# Editing a nanobody against a helix-turn-helix protein

The target is a helix-turn-helix protein from Betaproteobacteria.

Target sequence: MTPLRIARKQKNLTQKALAQVVGVSQAHISMVESGSERASAQLAEKLVEVIGRKLITEEQVLYPERYQND

Starting nanobody, numbered sequentially along the chain: QVQLVESGGGLAQAGGSLRLSCAASGRISSSFMVAWFRQPPGKEREFVAAGRLGGGSTYYADSVKGRFTISRDNAKNTVYLQMNSLKPEDTAVYYCAAWDVDDTRPSGGLVYWGQGTQVTVSS

All structures and binding effects described here come from computation rather than measurement.

Trial 1. Y59L in CDR2 and V111G in CDR3 are together predicted to be neutral. The binder's Y59 lies against target V21, K46 and V50 and hydrogen-bonds to E49, whereas leucine keeps only K46. Glycine gives up a faint contact with target K11 and N12. New contacts elsewhere, such as binder L110 with target L13, may offset the losses. The starting design remains the incumbent.

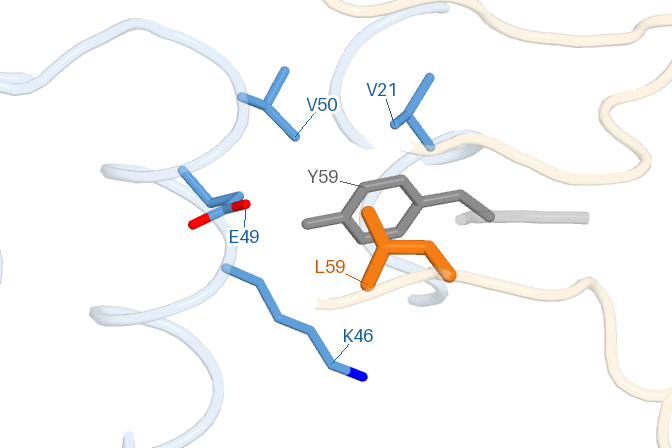
Y59L, with the old side chain in gray, the new one in orange, and target V21, K46, E49 and V50 in blue. Here and below, any dashes link polar atoms that lie close in one sampled model; a bond that most other predictions lack is treated as absent in the text.

Trial 2. With V101T in CDR3, predicted affinity increases. Valine only grazes the target, while threonine settles against its I51 and G52, where a helix gives way to a loop. Binder G109 also gains a backbone hydrogen bond to target N12. Threonine is about the size of valine but carries a hydroxyl, which may suit a partly exposed helix end. This variant becomes the incumbent.

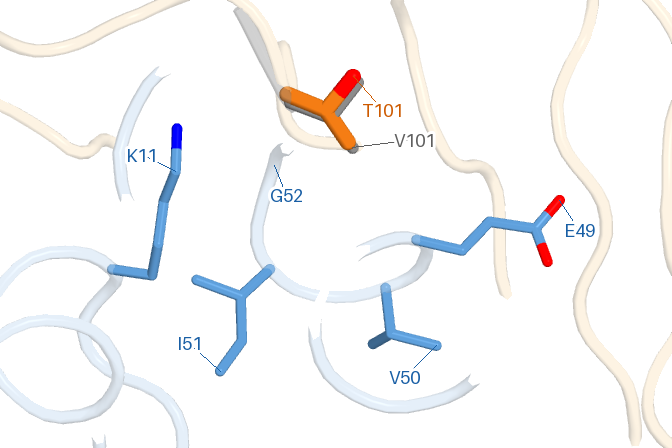
V101T beside target K11, E49, V50, I51 and G52.

Trial 3. The CDR3 edits W99L, T101V and D102Q are strongly disfavored by the calculation. In the incumbent, W99 rests on target L13 and hydrogen-bonds to the V50 backbone, and D102 forms a salt bridge with target K54. Leucine cannot donate that hydrogen bond, glutamine has no charge, and valine undoes trial 2. The variant cannot be placed reliably, so these explanations are inferences. The incumbent stays.

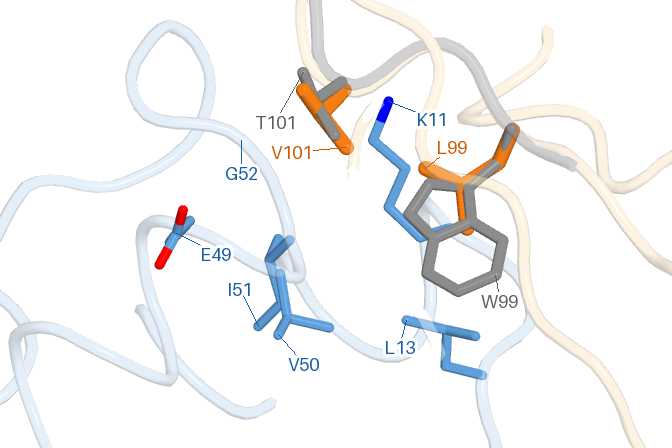
T101V and W99L, overlaid on the earlier pose, near target K11, L13, V50 and I51.

Trial 4. Y59E in CDR2, with D100A and T101G in CDR3, is expected to hurt badly. No dependable pose emerges. Glutamate replaces a ring with a negative charge close to target E49, and glycine removes the side chain that meets I51. Binder D100 bonds to target K11 through its backbone, which alanine could in principle still do. None of the edits is kept.

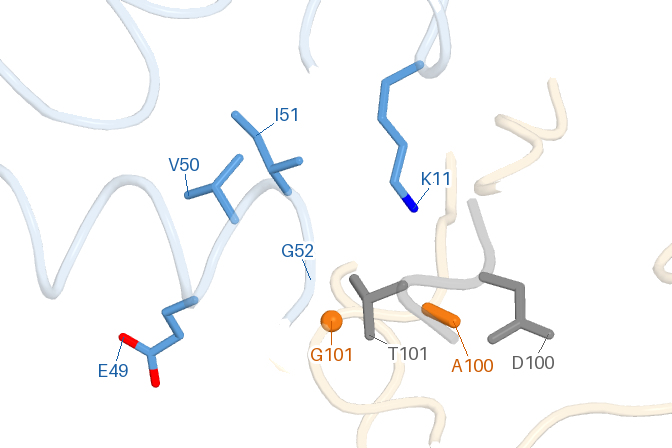
T101G and D100A near target K11, I51 and G52.

Trial 5. Predicted affinity decreases with D102N and V111F, both in CDR3. Asparagine still touches target K54 but loses the salt bridge. Phenylalanine reaches target L13, while framework F37 loses contact with target A17. The missing charge is a plausible cause, although the bulkier ring could also contribute. The incumbent is unchanged.

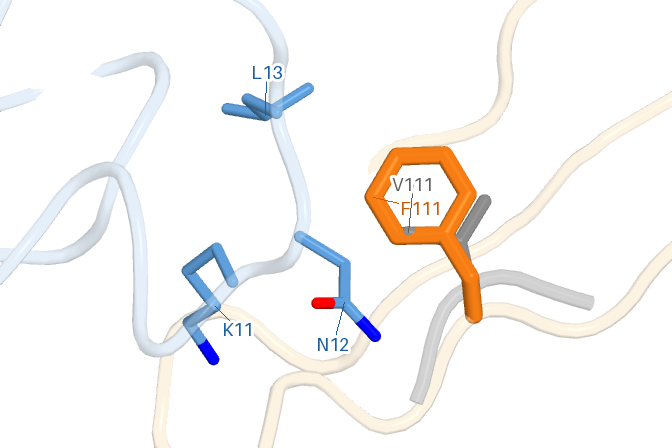
V111F beside target K11, N12 and L13.

Trial 6. G56Y in CDR2, with T101V and D102Y in CDR3, is predicted to be highly deleterious. Tyrosine adds bulk where glycine just brushes target E49, and the other edits remove the threonine beside target I51 and the charge facing K54. With no trustworthy pose, their effects cannot be separated. The variant is discarded.

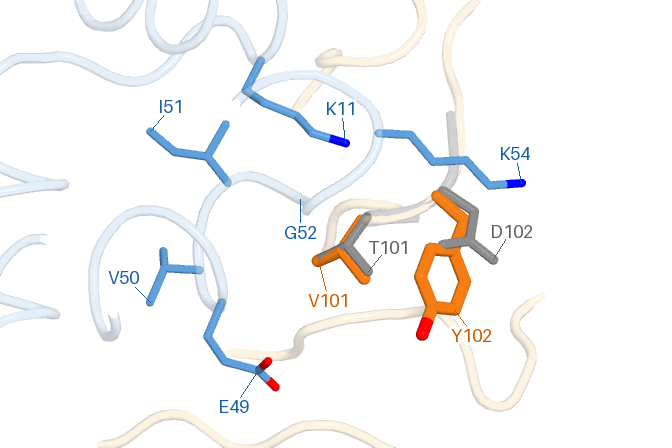
T101V and D102Y near target I51, G52 and K54.

Trial 7. Y59F in CDR2, with S107Y and G108S in CDR3, is favored by the calculation. Phenylalanine loses the hydrogen bond to target E49 but lies against V21, K46, E49 and V50, suggesting that the hydroxyl is dispensable. Binder Y107 only skims target Q10, and S108 makes no lasting contact. No single edit can take the credit, and all three enter the new incumbent.

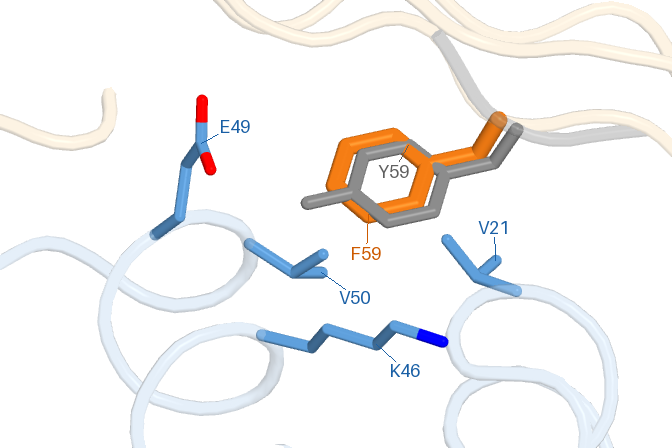
Y59F against target V21, K46, E49 and V50.

Trial 8. Combining D100E, T101F and R105Y in CDR3 sharply decreases predicted affinity. The incumbent's D100 and R105 make backbone hydrogen bonds to target K11 and Q10. The variant's pose is too uncertain to interpret, but a large ring at 101 may crowd target I51, and the other edits may reshape the loop. The incumbent holds.

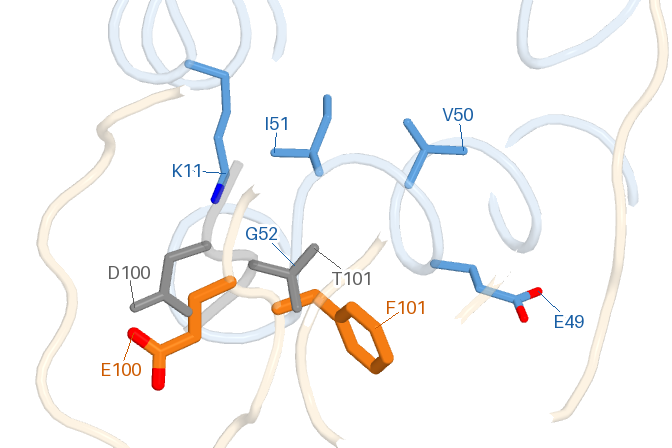
T101F and D100E near target K11, V50 and I51.

Trial 9. The CDR2 pair S57R and F59G is expected to hurt substantially. Arginine trades serine's hydrogen bonds to target E49 for a salt bridge, but also brings positive charge close to target K46. Glycine retains only a trace of the ring's contact with V21, and the salt bridge from binder D102 to target K54 disappears. These costs probably outweigh the new charge pair. Neither edit is kept.

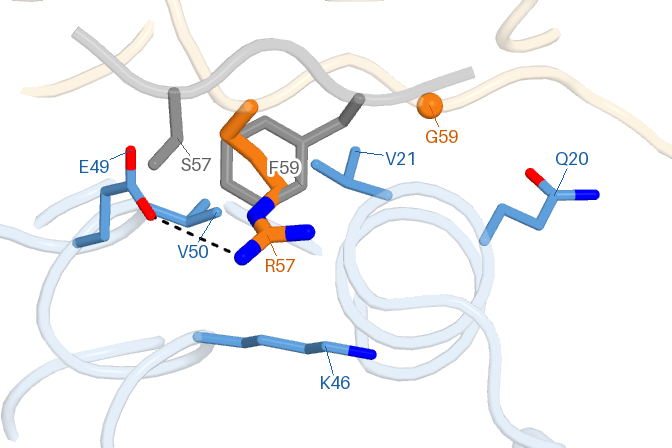
S57R and F59G near target Q20, V21, K46, E49 and V50.

Trial 10. A50E in CDR2 and W99A in CDR3 are heavily disfavored by the calculation. Binder A50 has no regular contact with the target, while W99 engages both target L13 and the V50 backbone. Losing the indole is a likely cause, but the added charge may matter too, and no reliable pose is available to distinguish them. The incumbent stays.

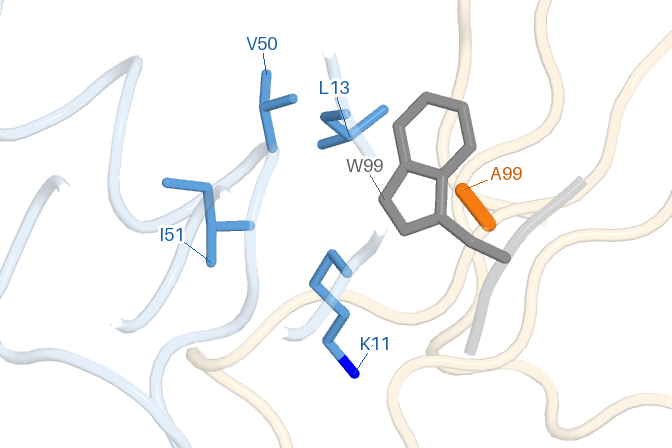
W99A, overlaid on the earlier pose, near target K11, L13, V50 and I51.

Trial 11. S108P and L110I in CDR3 are predicted to be strongly beneficial. Proline lightly touches target K9 and Q10, while isoleucine gives up leucine's slight contact with K11 and N12. In CDR2, binder R52 gains a salt bridge to target E49, and S57 now leans on E49 instead of hydrogen-bonding to it. The edited residues' own contacts hardly explain the gain; proline may stiffen the loop in a useful shape. Both edits pass into the incumbent.

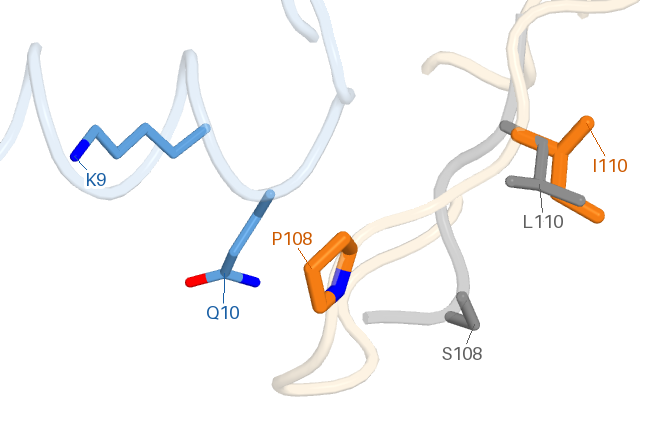
S108P and L110I, with the old binder overlaid on the new pose, near target K9 and Q10.

Trial 12. With T101V, Y107S and P108G in CDR3, predicted affinity decreases steeply. Valine exchanges the contact with target I51 for a backbone hydrogen bond to K11, serine no longer reaches Q10, and glycine only grazes Q10 and N12. Binder R52 loses its salt bridge to E49. A looser loop is a possible explanation, though trial 2 suggests that valine also costs something. The variant is set aside.

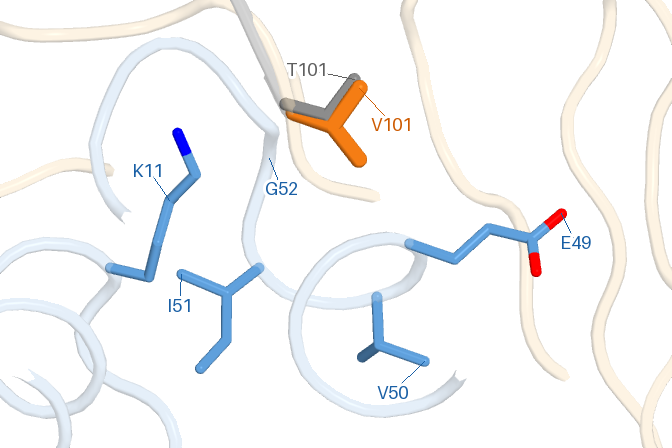
T101V beside target K11, E49, V50, I51 and G52.

Trial 13. The calculation strongly disfavors W99M, D102Y and T104I in CDR3. Methionine lacks the indole that bonds to the target's V50 backbone, tyrosine cannot form a salt bridge with K54, and isoleucine enlarges a residue already touching target K54 and L55. The pose becomes unreliable, leaving each edit's share unknown. The incumbent remains.

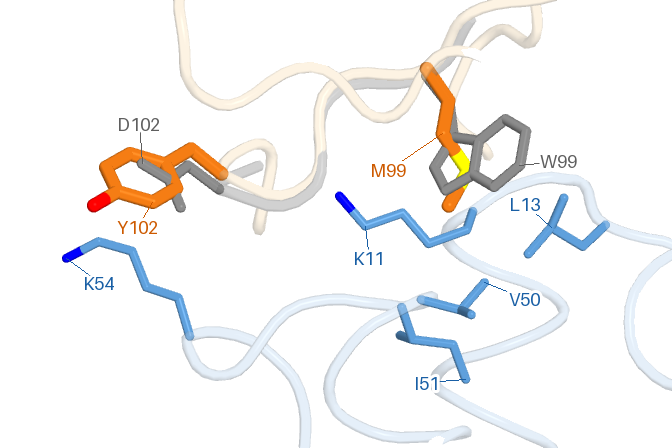
W99M and D102Y near target L13, V50 and K54.

Trial 14. G109N in CDR3 is predicted to be deleterious. Asparagine preserves glycine's backbone hydrogen bonds to target Q10 and N12 and adds one to K11, against which it also rests. However, binder R52 loses its salt bridge to target E49. A side chain here may shift the whole binder, so that a local gain costs more elsewhere. Glycine is retained.

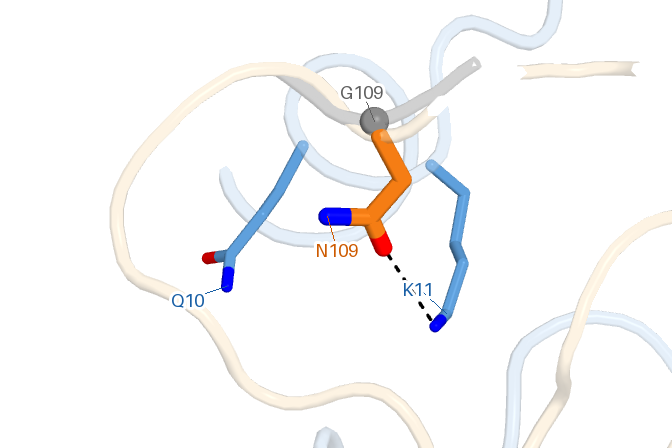
G109N beside target Q10 and K11.

Trial 15. S57F in CDR2 is expected to hurt considerably. Serine rests on target E49, while phenylalanine touches both E45 and E49 and makes a backbone hydrogen bond to the latter. The added contacts do not explain the result, although covering acidic residues with a nonpolar ring may cost them favorable hydration. The incumbent keeps serine.

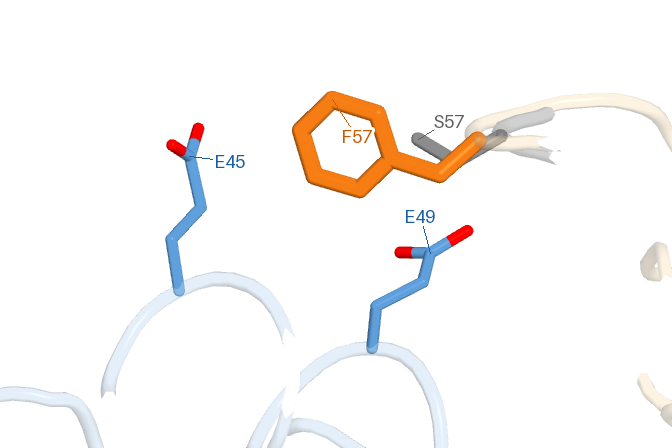
S57F beside target E45 and E49.

Trial 16. F59W in CDR2 brings a large decrease in predicted affinity. Tryptophan keeps target E49 and V50 but loses V21 and K46. Binder W99 also parts from target L13, and G109 loses its hydrogen bond to N12. The larger ring probably fits poorly and displaces CDR3 as well. The edit is dropped.

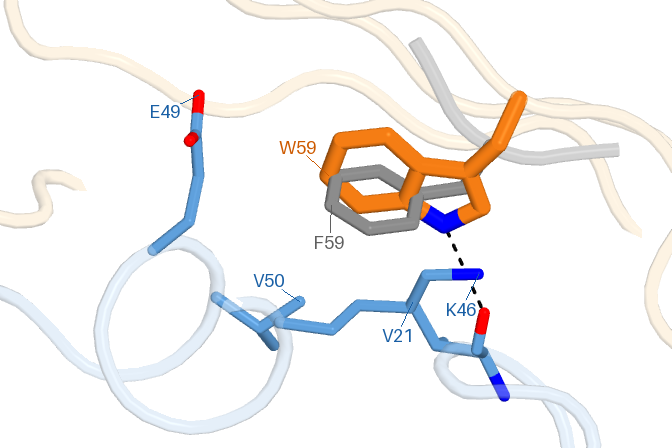
F59W near target V21, K46, E49 and V50.

The best design is the incumbent from trial 11, which carries Y59F, V101T, S107Y, G108P and L110I relative to the start. It has a confidently modelled interface and much higher predicted affinity.

Final sequence: QVQLVESGGGLAQAGGSLRLSCAASGRISSSFMVAWFRQPPGKEREFVAAGRLGGGSTFYADSVKGRFTISRDNAKNTVYLQMNSLKPEDTAVYYCAAWDTDDTRPYPGIVYWGQGTQVTVSS

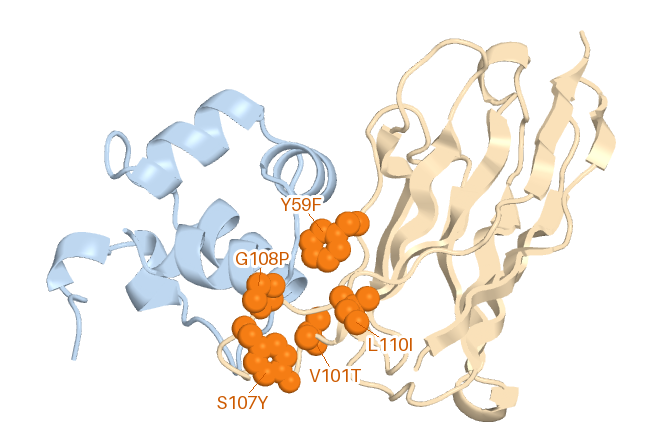
The final complex, with the target in pale blue, the binder in pale orange, and side chains that differ from the start as orange spheres.

Against this target, the predictions favor a moderately sized nonpolar side chain at binder position 59, with phenylalanine covering target V21, K46, E49 and V50. They favor a small side chain at 57, leaving R52 to pair with target E49. In the framework, F47 meets target Q20 and V21 and E44 pairs with K16, though neither was varied.

In CDR3, the predictions favor threonine at 101 against target I51, and glycine at 109, whose backbone joins those of D100, D103 and R105 in bonding to the target's Q10 to N12 stretch. They also support tryptophan at 99 for target L13 and the V50 backbone, an acidic residue at 102 for K54, and proline at 108 together with isoleucine at 110, although these were tested only in combinations. The changes to avoid are extra bulk at 57 or 109, tryptophan at 59, and probably any loss of the indole at 99 or the charge at 102. Added contacts alone do not guarantee higher predicted affinity.